Designing a nanobody against alpha-L-arabinofuranosidase B

Target, alpha-L-arabinofuranosidase B arabinose-binding domain-containing protein: MPGLADSSGVSFRSVNYPTRYLRHYDYQLRLDANDGTSAFAGDATFYRTAGLADASWASFRSYNNPTRYLRHSNYVLRIDPISTATDQQDATFQVGH

Starting nanobody binder (both chains are numbered sequentially): QVQLVESGGGSVQAGGSLRLSCAASGTTDLIAVYGWFRQAPGKEREGVAALNVSDGRTYYADSVKGRFTVSLDNAKNTVYLQMNSLKPEDTALYYCAAALLQAPGWSRPRHYSYWGQGTQVTVSA

Co-folded model of the target and the binder:
């Protein structure tokens, strides 16, 4: 889905709950209803890149926190800076198909 | 936002079968992977099986291959674990887990953000 803040990016919208998007809040990911603000649109927009640990997979850099990527951290999805090889694996995702 | 509720646990004699169910609710269309994990007392939680929602690819721990089958009823948002030829070593608390994005290492619990409460499986000799 094109990004709410930048159509060259992506946003993750629920079909079952079509107002809800994956967005960062306090650096943690939540599934929140779009409130129509530009702040929300920025929080819900990511740039898809080649996977940091595997170029055939994908990573997602935050639109409004461009030094931070979507990553798993101890059972939580977050946006964080990525430095170690473990961080790179945690920020690399299989894209659907 | 996503809730998972396991059922189907119980006691069975070795060689028996059980089918576990995990009903998912909430924004379930965003789930990329479901996983089944188990934890015996005094042991670390270990991956048992997983299923990628988009391509249906399945993953199994070596200790359960050929005996356990993971499947998904997408219309009911329910993932199943069919457990056959059960052994006493399979005795554990079984958890359903889900992740919005599938990372490398399907069996790593820290890559799953949604967890059920667990359902106990006890296999007597």
């Amino acid at each position: 889905m094109p990004g709410l803040a930048d159509s060259s990016g992506v946003s993750f919208r629920s079909v079952n709950y079509p107002t809800r998007y994956l967005r960062h809040y306090d650096y943690q990911l939540r599934l929140d209803a779009n409130d129509g603000t530009s702040a929300f649109a920025g929080d819900a927009t990511f740039y898809r890149t080649a996977g940091l640990a595997d170029a055939s997979w994908a990573s997602f850099r935050s639109y409004n926190n461009p030094t931070r990527y979507l990553r798993h951290s101890n059972y939580v999805l977050r946006i964080d800076p990525i430095s170690t090889a473990t961080d790179q694996q945690d920020a690399t995702f299989q894209v659907g198909h | 936002q996503v809730q998972l509720v396991e059922s189907g646990g119980g006691s069975v004699q070795a060689g028996g079968s059980l089918r576990l169910s995990c009903a998912a609710s909430g924004t379930t269309d965003l789930i990329a992977v479901y996983g089944w994990f188990r934890q015996a007392p005094g042991k670390e939680r270990e991956g048992v099986a997983a299923l990628n929602v988009s391509d249906g690819r399945t993953y199994y721990a070596d200790s359960v291959k050929g005996r356990f089958t993971v499947s998904l009823d997408n219309a009911k948002n329910t993932v199943y674990l069919q457990m056959n030829s059960l052994k006493p070593e399979d005795t554990a608390l079984y958890y359903c887990a889900a992740a919005l994005l599938q990372a490398p290492g399907w069996s790593r619990p820290r890559h799953y953000s949604y967890w059920g409460q667990g359902t106990q499986v006890t296999v007597s000799a």

All structures and binding outcomes here are computational estimates, and none has been measured.

1. The first candidate combines D29W in CDR1, S54N in CDR2 and Y112A in CDR3. The starting binder has no reliable pose, so the old residues have no known partners. Is a colleague right to expect poorer binding? Prediction: Yes, binding is weaker. The candidate also lacks a dependable pose, so contacts cannot explain the decline, and we keep the starting design.

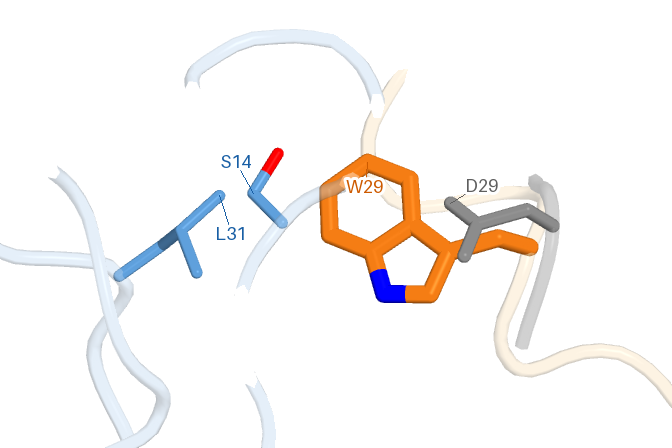
D29W near target S14 and L31, with the old binder laid onto the new pose; close-ups show old side chains in gray, new ones in orange and target residues in blue. In every panel, a dashed line is a polar contact in that particular model; some don't hold up in repeat predictions, and the text doesn't count them.

2. L101T replaces a CDR3 leucine, whose partners are likewise unknown, with a smaller, more polar residue. Is it worth synthesizing for tighter binding? Prediction: No, it probably binds worse. The pose remains uncertain, so a cost from losing hydrophobic surface is only a guess. Leucine stays.

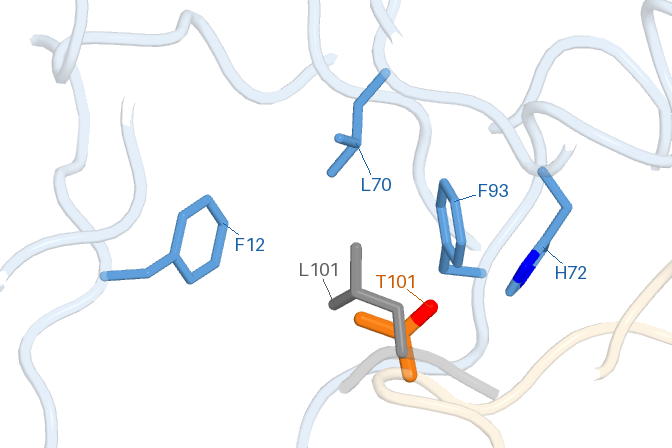
L101T with target F12, L70, H72 and F93.

3. S113M puts a long, nonpolar side chain in place of a CDR3 serine with no established contacts. Would binding be unaffected? Prediction: Yes, essentially unaffected. The binder still finds no settled position on the target, and the change is not kept.

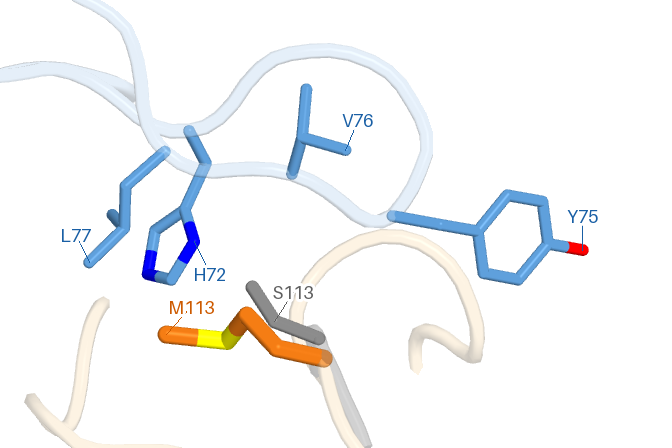
S113M with target H72, Y75, V76 and L77.

4. Q102F exchanges a CDR3 glutamine, also without known partners, for an aromatic residue. Would one anticipate weaker binding than the starting design's? Prediction: No, far better binding is anticipated. A credible pose emerges, with binder F102 resting against target W57 and Q94 and its backbone hydrogen-bonded to that of Q94. Glutamine has the same backbone groups, so the ring probably helps by burying surface and settling the loop. This becomes the best design so far.

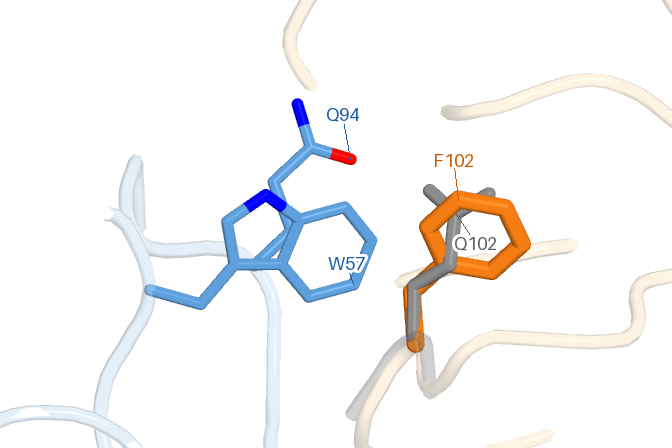
Q102F with target W57 and Q94.

5. N52S shortens a CDR2 residue that hydrogen-bonds to target Q94. Is the effect on affinity positive, negative or null? Prediction: Positive. Serine keeps the bond, while binder F102 loses touch with target W57 and binder P109 with target Y75. The contacts do not explain the gain, though a smaller polar group may fit more easily beside Q94. N52S is carried forward with Q102F.

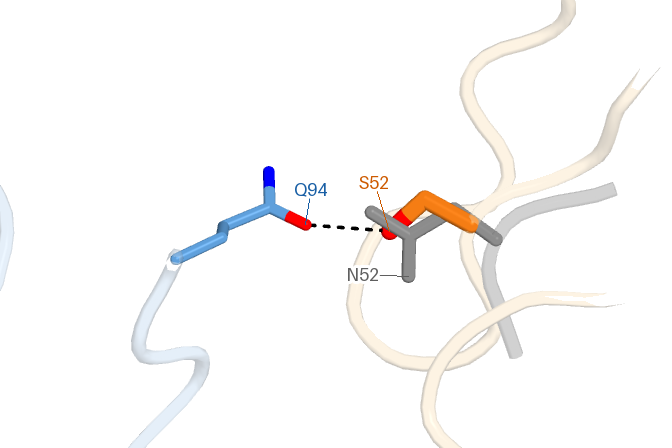
N52S with target Q94.

6. This candidate joins G26S in CDR1 with Y112W and S113Q in CDR3. The backbone of binder G26 hydrogen-bonds to target N16, binder Y112 grazes target Y75, and binder S113 hydrogen-bonds to the Y75 backbone. What happens to binding? Prediction: It erodes badly. The model can no longer place the binder reliably. Every new side chain is larger, so crowding is plausible, but no single change can be blamed and none is kept.

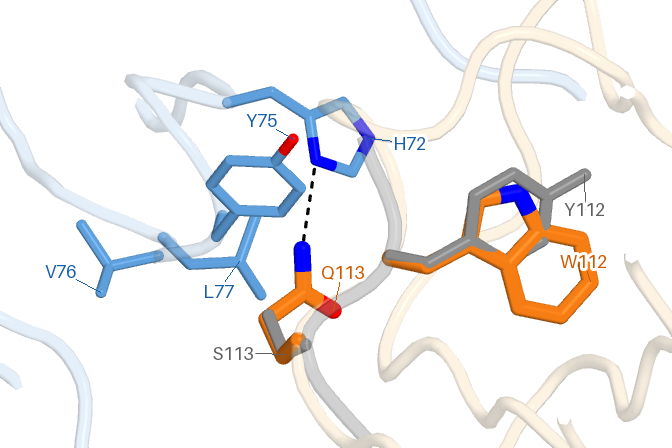
S113Q and Y112W with target H72, Y75, V76 and L77.

7. L30H alters a CDR1 leucine that lies against target S14 and L31. A colleague expects it to bind more poorly than the best design so far; do you agree? Prediction: The colleague is right, and by a wide margin. No trustworthy pose remains. A polar, flat imidazole is probably a poor substitute for a branched hydrocarbon beside the target's leucine, so binder L30 stays.

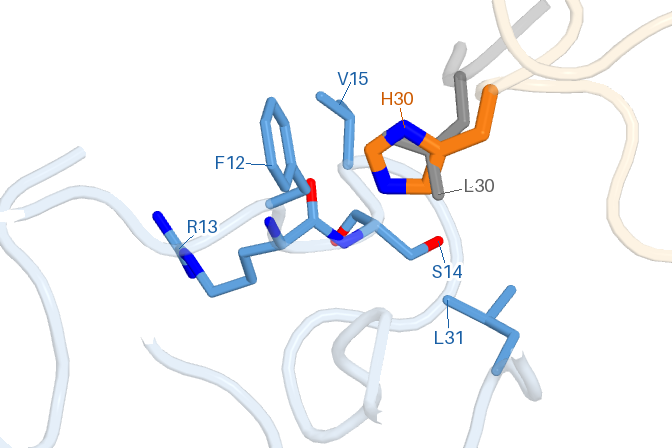
L30H with target F12, R13, S14, V15 and L31.

8. H111R replaces a CDR3 histidine that sits against target H72 and hydrogen-bonds to target D90. Is this one worth making if we want a tighter binder? Prediction: No, binding is probably weaker. Binder R111 contacts both residues and forms a salt bridge with D90, but binder R108 loses its own bridge to D90. The new charge pair seems to displace an existing one, which could cancel the benefit. We set this candidate aside.

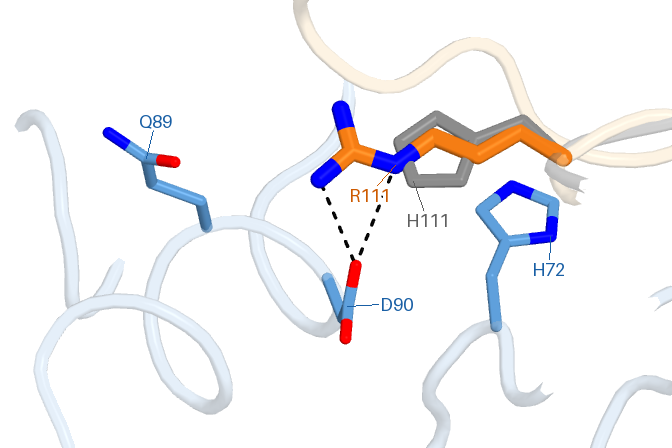
H111R with target H72, Q89 and D90.

9. Consider T27I in CDR1 with L101M and F102I in CDR3. Binder T27 touches target S14 and Y17. Binder L101 lies against target L77 and F93, with a backbone hydrogen bond to target H72, and binder F102 rests on target Q94, bonded backbone to backbone. Is binding left unaffected? Prediction: No, it drops sharply. Binder I27 reaches target Y17, R20 and L31, and I102 keeps the Q94 contacts. Binder M101 meets target F12, F60, L70 and F93 but gives up L77 and the H72 bond. Binder D29, L30 and S52 also lose contacts, with target N16, L31 and Q94 respectively. The new hydrophobic packing may come at the expense of the wider fit, and all three changes are dropped.

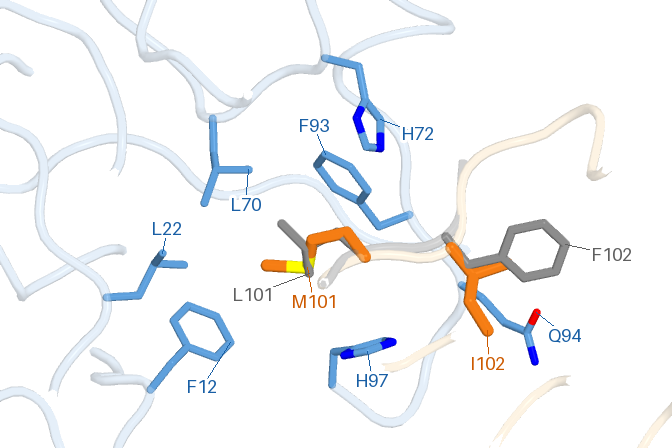
L101M and F102I with target F12, L22, L70, H72, F93, Q94 and H97.

10. Now take F102I alone, at the CDR3 position that packs against target Q94 and pairs with its backbone. Should we anticipate weaker binding than with the best design so far? Prediction: Yes, much weaker. The pose becomes unreliable, so hydrophobicity alone appears insufficient here. A flat ring may cover Q94 in a way that beta-branched isoleucine cannot. This change could also account for much of the previous candidate's decline, and phenylalanine stays.

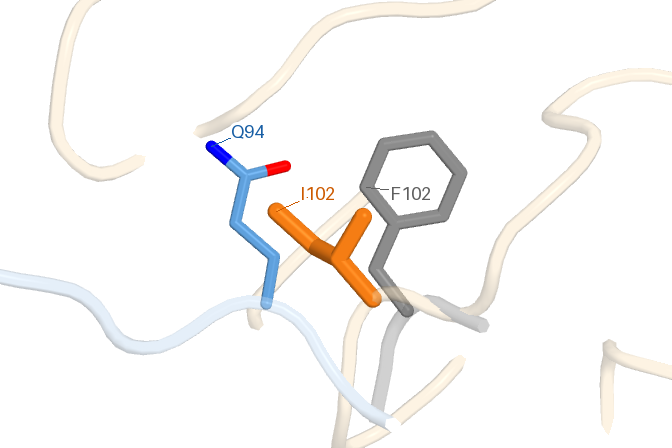
F102I with target Q94.

11. G26M adds a side chain to the CDR1 glycine whose backbone hydrogen-bonds to target N16. Is the effect positive, negative or null? Prediction: Strongly negative. The bond disappears, and methionine only brushes target N16 and Y17. Binder L30 trades target L31 for R13, while binder P109 regains target Y75. In this setting the loop seems to shift without giving methionine much to hold, so the candidate is not kept.

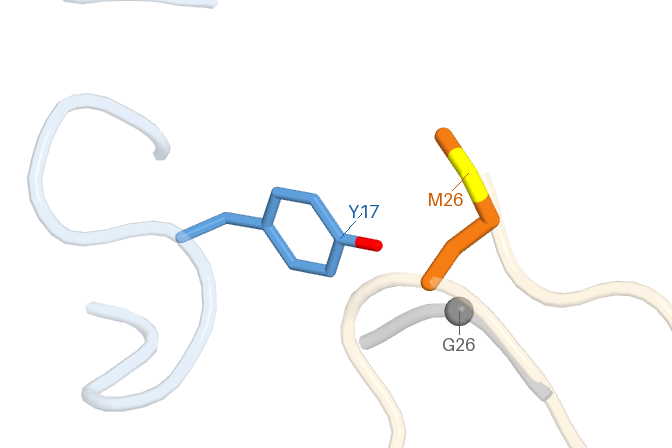
G26M with target Y17.

12. This candidate combines G26M and T27Y in CDR1 with H111R in CDR3. Binder G26 has its backbone bond to target N16, T27 touches target S14 and Y17, and H111 contacts target H72 and bonds to D90. How does binding respond? Prediction: It improves. Binder M26 now packs against target Y17, Y27 spans target Y17, R20 and L31, and D29 gains a hydrogen bond to target N16. Binder R111 lies against target H72, Q89 and D90, again taking over the D90 salt bridge from R108. Since G26M and H111R each hurt alone, context evidently matters. Tyrosine may seat CDR1 so that methionine becomes useful, but T27Y is not tested alone, and the credit belongs to the combination. It becomes the best design so far.

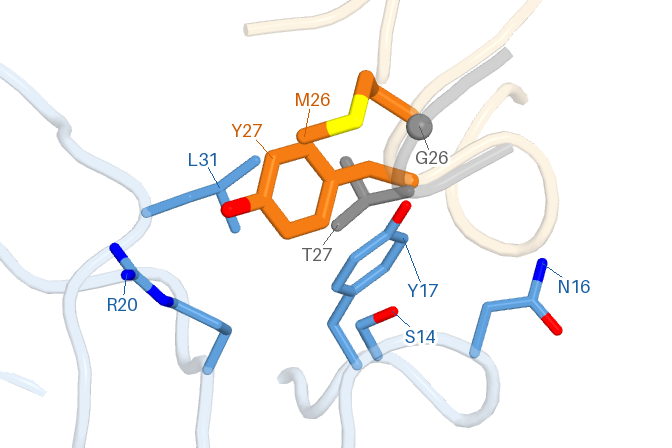
T27Y and G26M with target S14, N16, Y17, R20 and L31.

13. Take Y27S and L30V in CDR1 with L101F in CDR3. Binder Y27 covers target Y17, R20 and L31, L30 touches target S14 and L31, and L101 meets target L77 and F93 while bonding to H72. Is a colleague right to expect poorer binding than the best design so far offers? Prediction: Yes, far poorer. Binder F101 keeps the leucine's contacts and adds target F12, L22, F60 and L70, and binder L100 also reaches L22. However, binder S27 and V30 merely skim target N16 and V15, respectively. Binder M26 leaves target Y17, and T28 and D29 lose hydrogen bonds to target N16 and S14. Loosening CDR1 probably outweighs the extra CDR3 packing, though the effects cannot be separated. Nothing is carried forward.

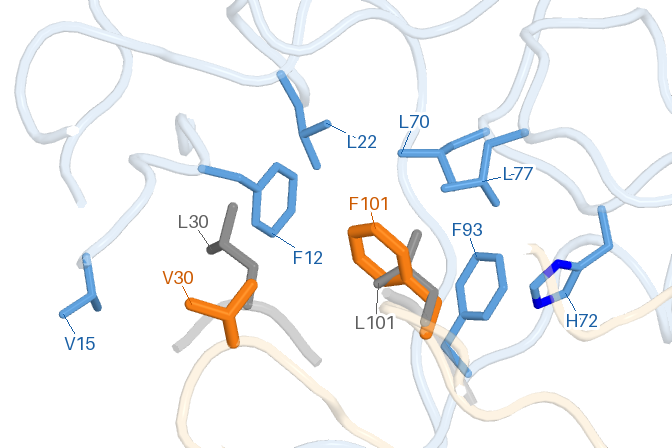
L101F and L30V with target F12, V15, L22, L70, H72, L77 and F93.

14. R57S removes a positive charge from a CDR2 position with no persistent target contact. Is it worth synthesizing for higher affinity? Prediction: Probably not, as binding looks unchanged. The new serine stays clear of the target too, which fits a position of little consequence to the interface. Binder S54 picks up a hydrogen bond to target Q94 without evident benefit, and we keep the arginine.

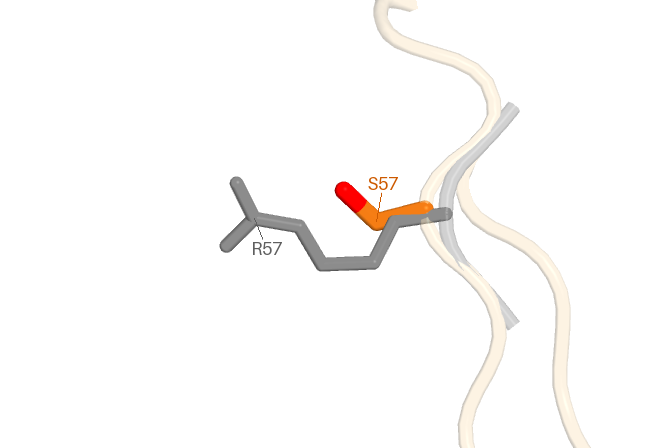
R57S, with no target residue close enough to be drawn.

15. M26Y and D29T in CDR1 come with A103W in CDR3. Binder M26 rests on target Y17, and A103 on target F93. Binder D29 nestles along target S14, V15 and N16, hydrogen-bonding to S14, N16 and the V15 backbone. Would binding stay as it is? Prediction: No, it falls steeply. No dependable pose survives. Threonine may be unable to sustain the aspartate's bonds, or the larger rings may not fit. We cannot tell which, and the candidate is discarded.

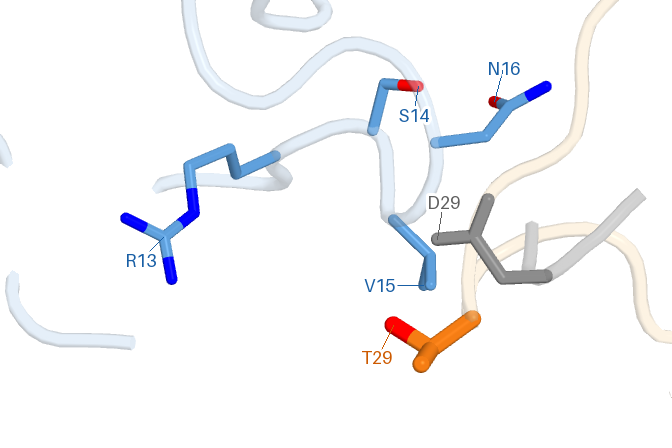
D29T with target R13, S14, V15 and N16.

16. Consider D55S in CDR2 with L101S and F102Y in CDR3. Binder D55 hydrogen-bonds to target Q94, L101 contacts target L77, F93 and H72, and F102 packs and pairs with Q94. Would one expect weaker binding than from the best design so far? Prediction: Yes, far weaker. The binder has no convincing placement. Serine at 101 gives up hydrophobic bulk, as threonine did earlier, but the other changes may also disturb the grip on target Q94. None is isolated here, and none is kept.

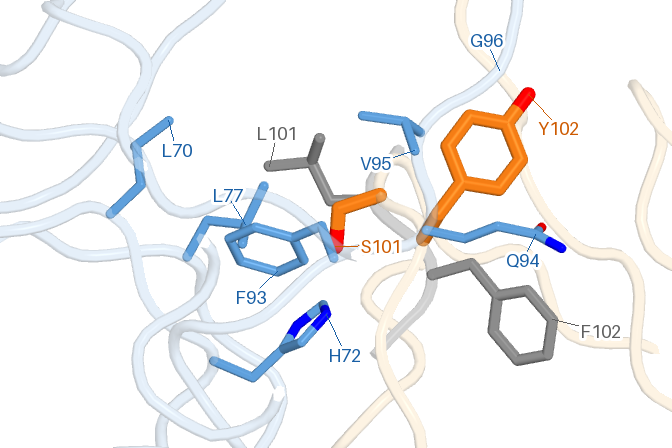
L101S and F102Y with target L70, H72, L77, F93, Q94, V95 and G96, the variant laid onto the earlier design's pose.

17. Y27F and L30N in CDR1 accompany S52L in CDR2. Binder Y27 packs against target Y17, R20 and L31, L30 against target S14 and L31, and S52 hydrogen-bonds to target Q94. Is the effect on affinity positive, negative or null? Prediction: Heavily negative. The pose is no longer reliable. Asparagine makes position 30 polar, echoing L30H, while leucine at 52 cannot form a side-chain hydrogen bond. Either could be responsible, so we learn little about the tyrosine hydroxyl. These changes are dropped.

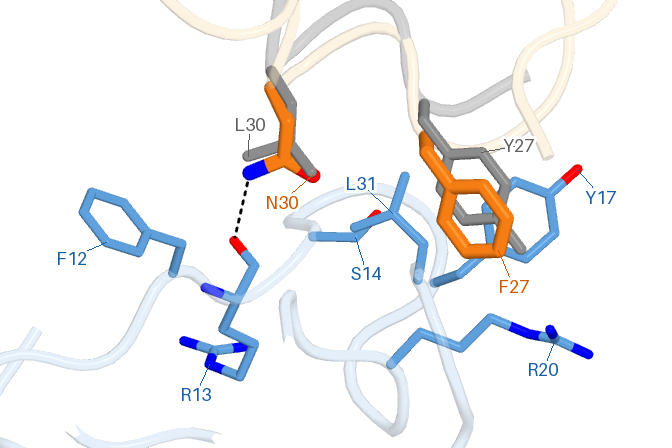
Y27F and L30N with target F12, R13, S14, Y17, R20 and L31.

The best design overall is candidate 12, carrying G26M, T27Y, N52S, Q102F and H111R. It has a confidently modelled interface and is predicted to bind far better than the starting nanobody.

Final sequence: QVQLVESGGGSVQAGGSLRLSCAASMYTDLIAVYGWFRQAPGKEREGVAALSVSDGRTYYADSVKGRFTVSLDNAKNTVYLQMNSLKPEDTALYYCAAALLFAPGWSRPRRYSYWGQGTQVTVSA

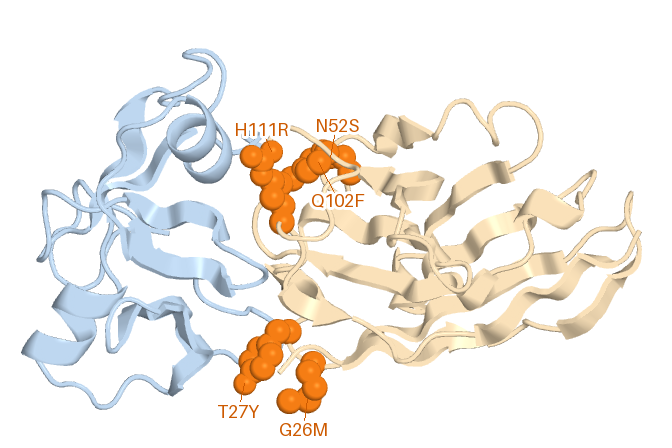
The whole final complex, with the target in pale blue, the binder in pale orange and side chains that differ from the start as orange spheres.

What, then, does this target want? In CDR3, the predictions favor phenylalanine at binder 102, lying on target Q94 and pairing with its backbone. Beside it they favor leucine at 101 against target L77 and F93, with binder L100, A103 and P104 extending the packing over target L77, F93, W57 and T92. Binder R111 pairs with target D90, while binder R110, S113 and framework W115 gather around target Y75.

In CDR2, they favor a small polar residue at 52, which joins binder D55 in hydrogen bonding to target Q94. In CDR1, they favor methionine at 26 and tyrosine at 27 over target Y17, and leucine at 30 against target L31. Between these, binder T28 and D29 supply hydrogen bonds to the target's S14 to N16 loop.

The predictions argue against polar replacements at binder 30 and 101, isoleucine at 102, and G26M or H111R introduced alone. They also warn against gaining packing in one loop while loosening another, since the favored design holds the target with CDR1, CDR2 and CDR3 together.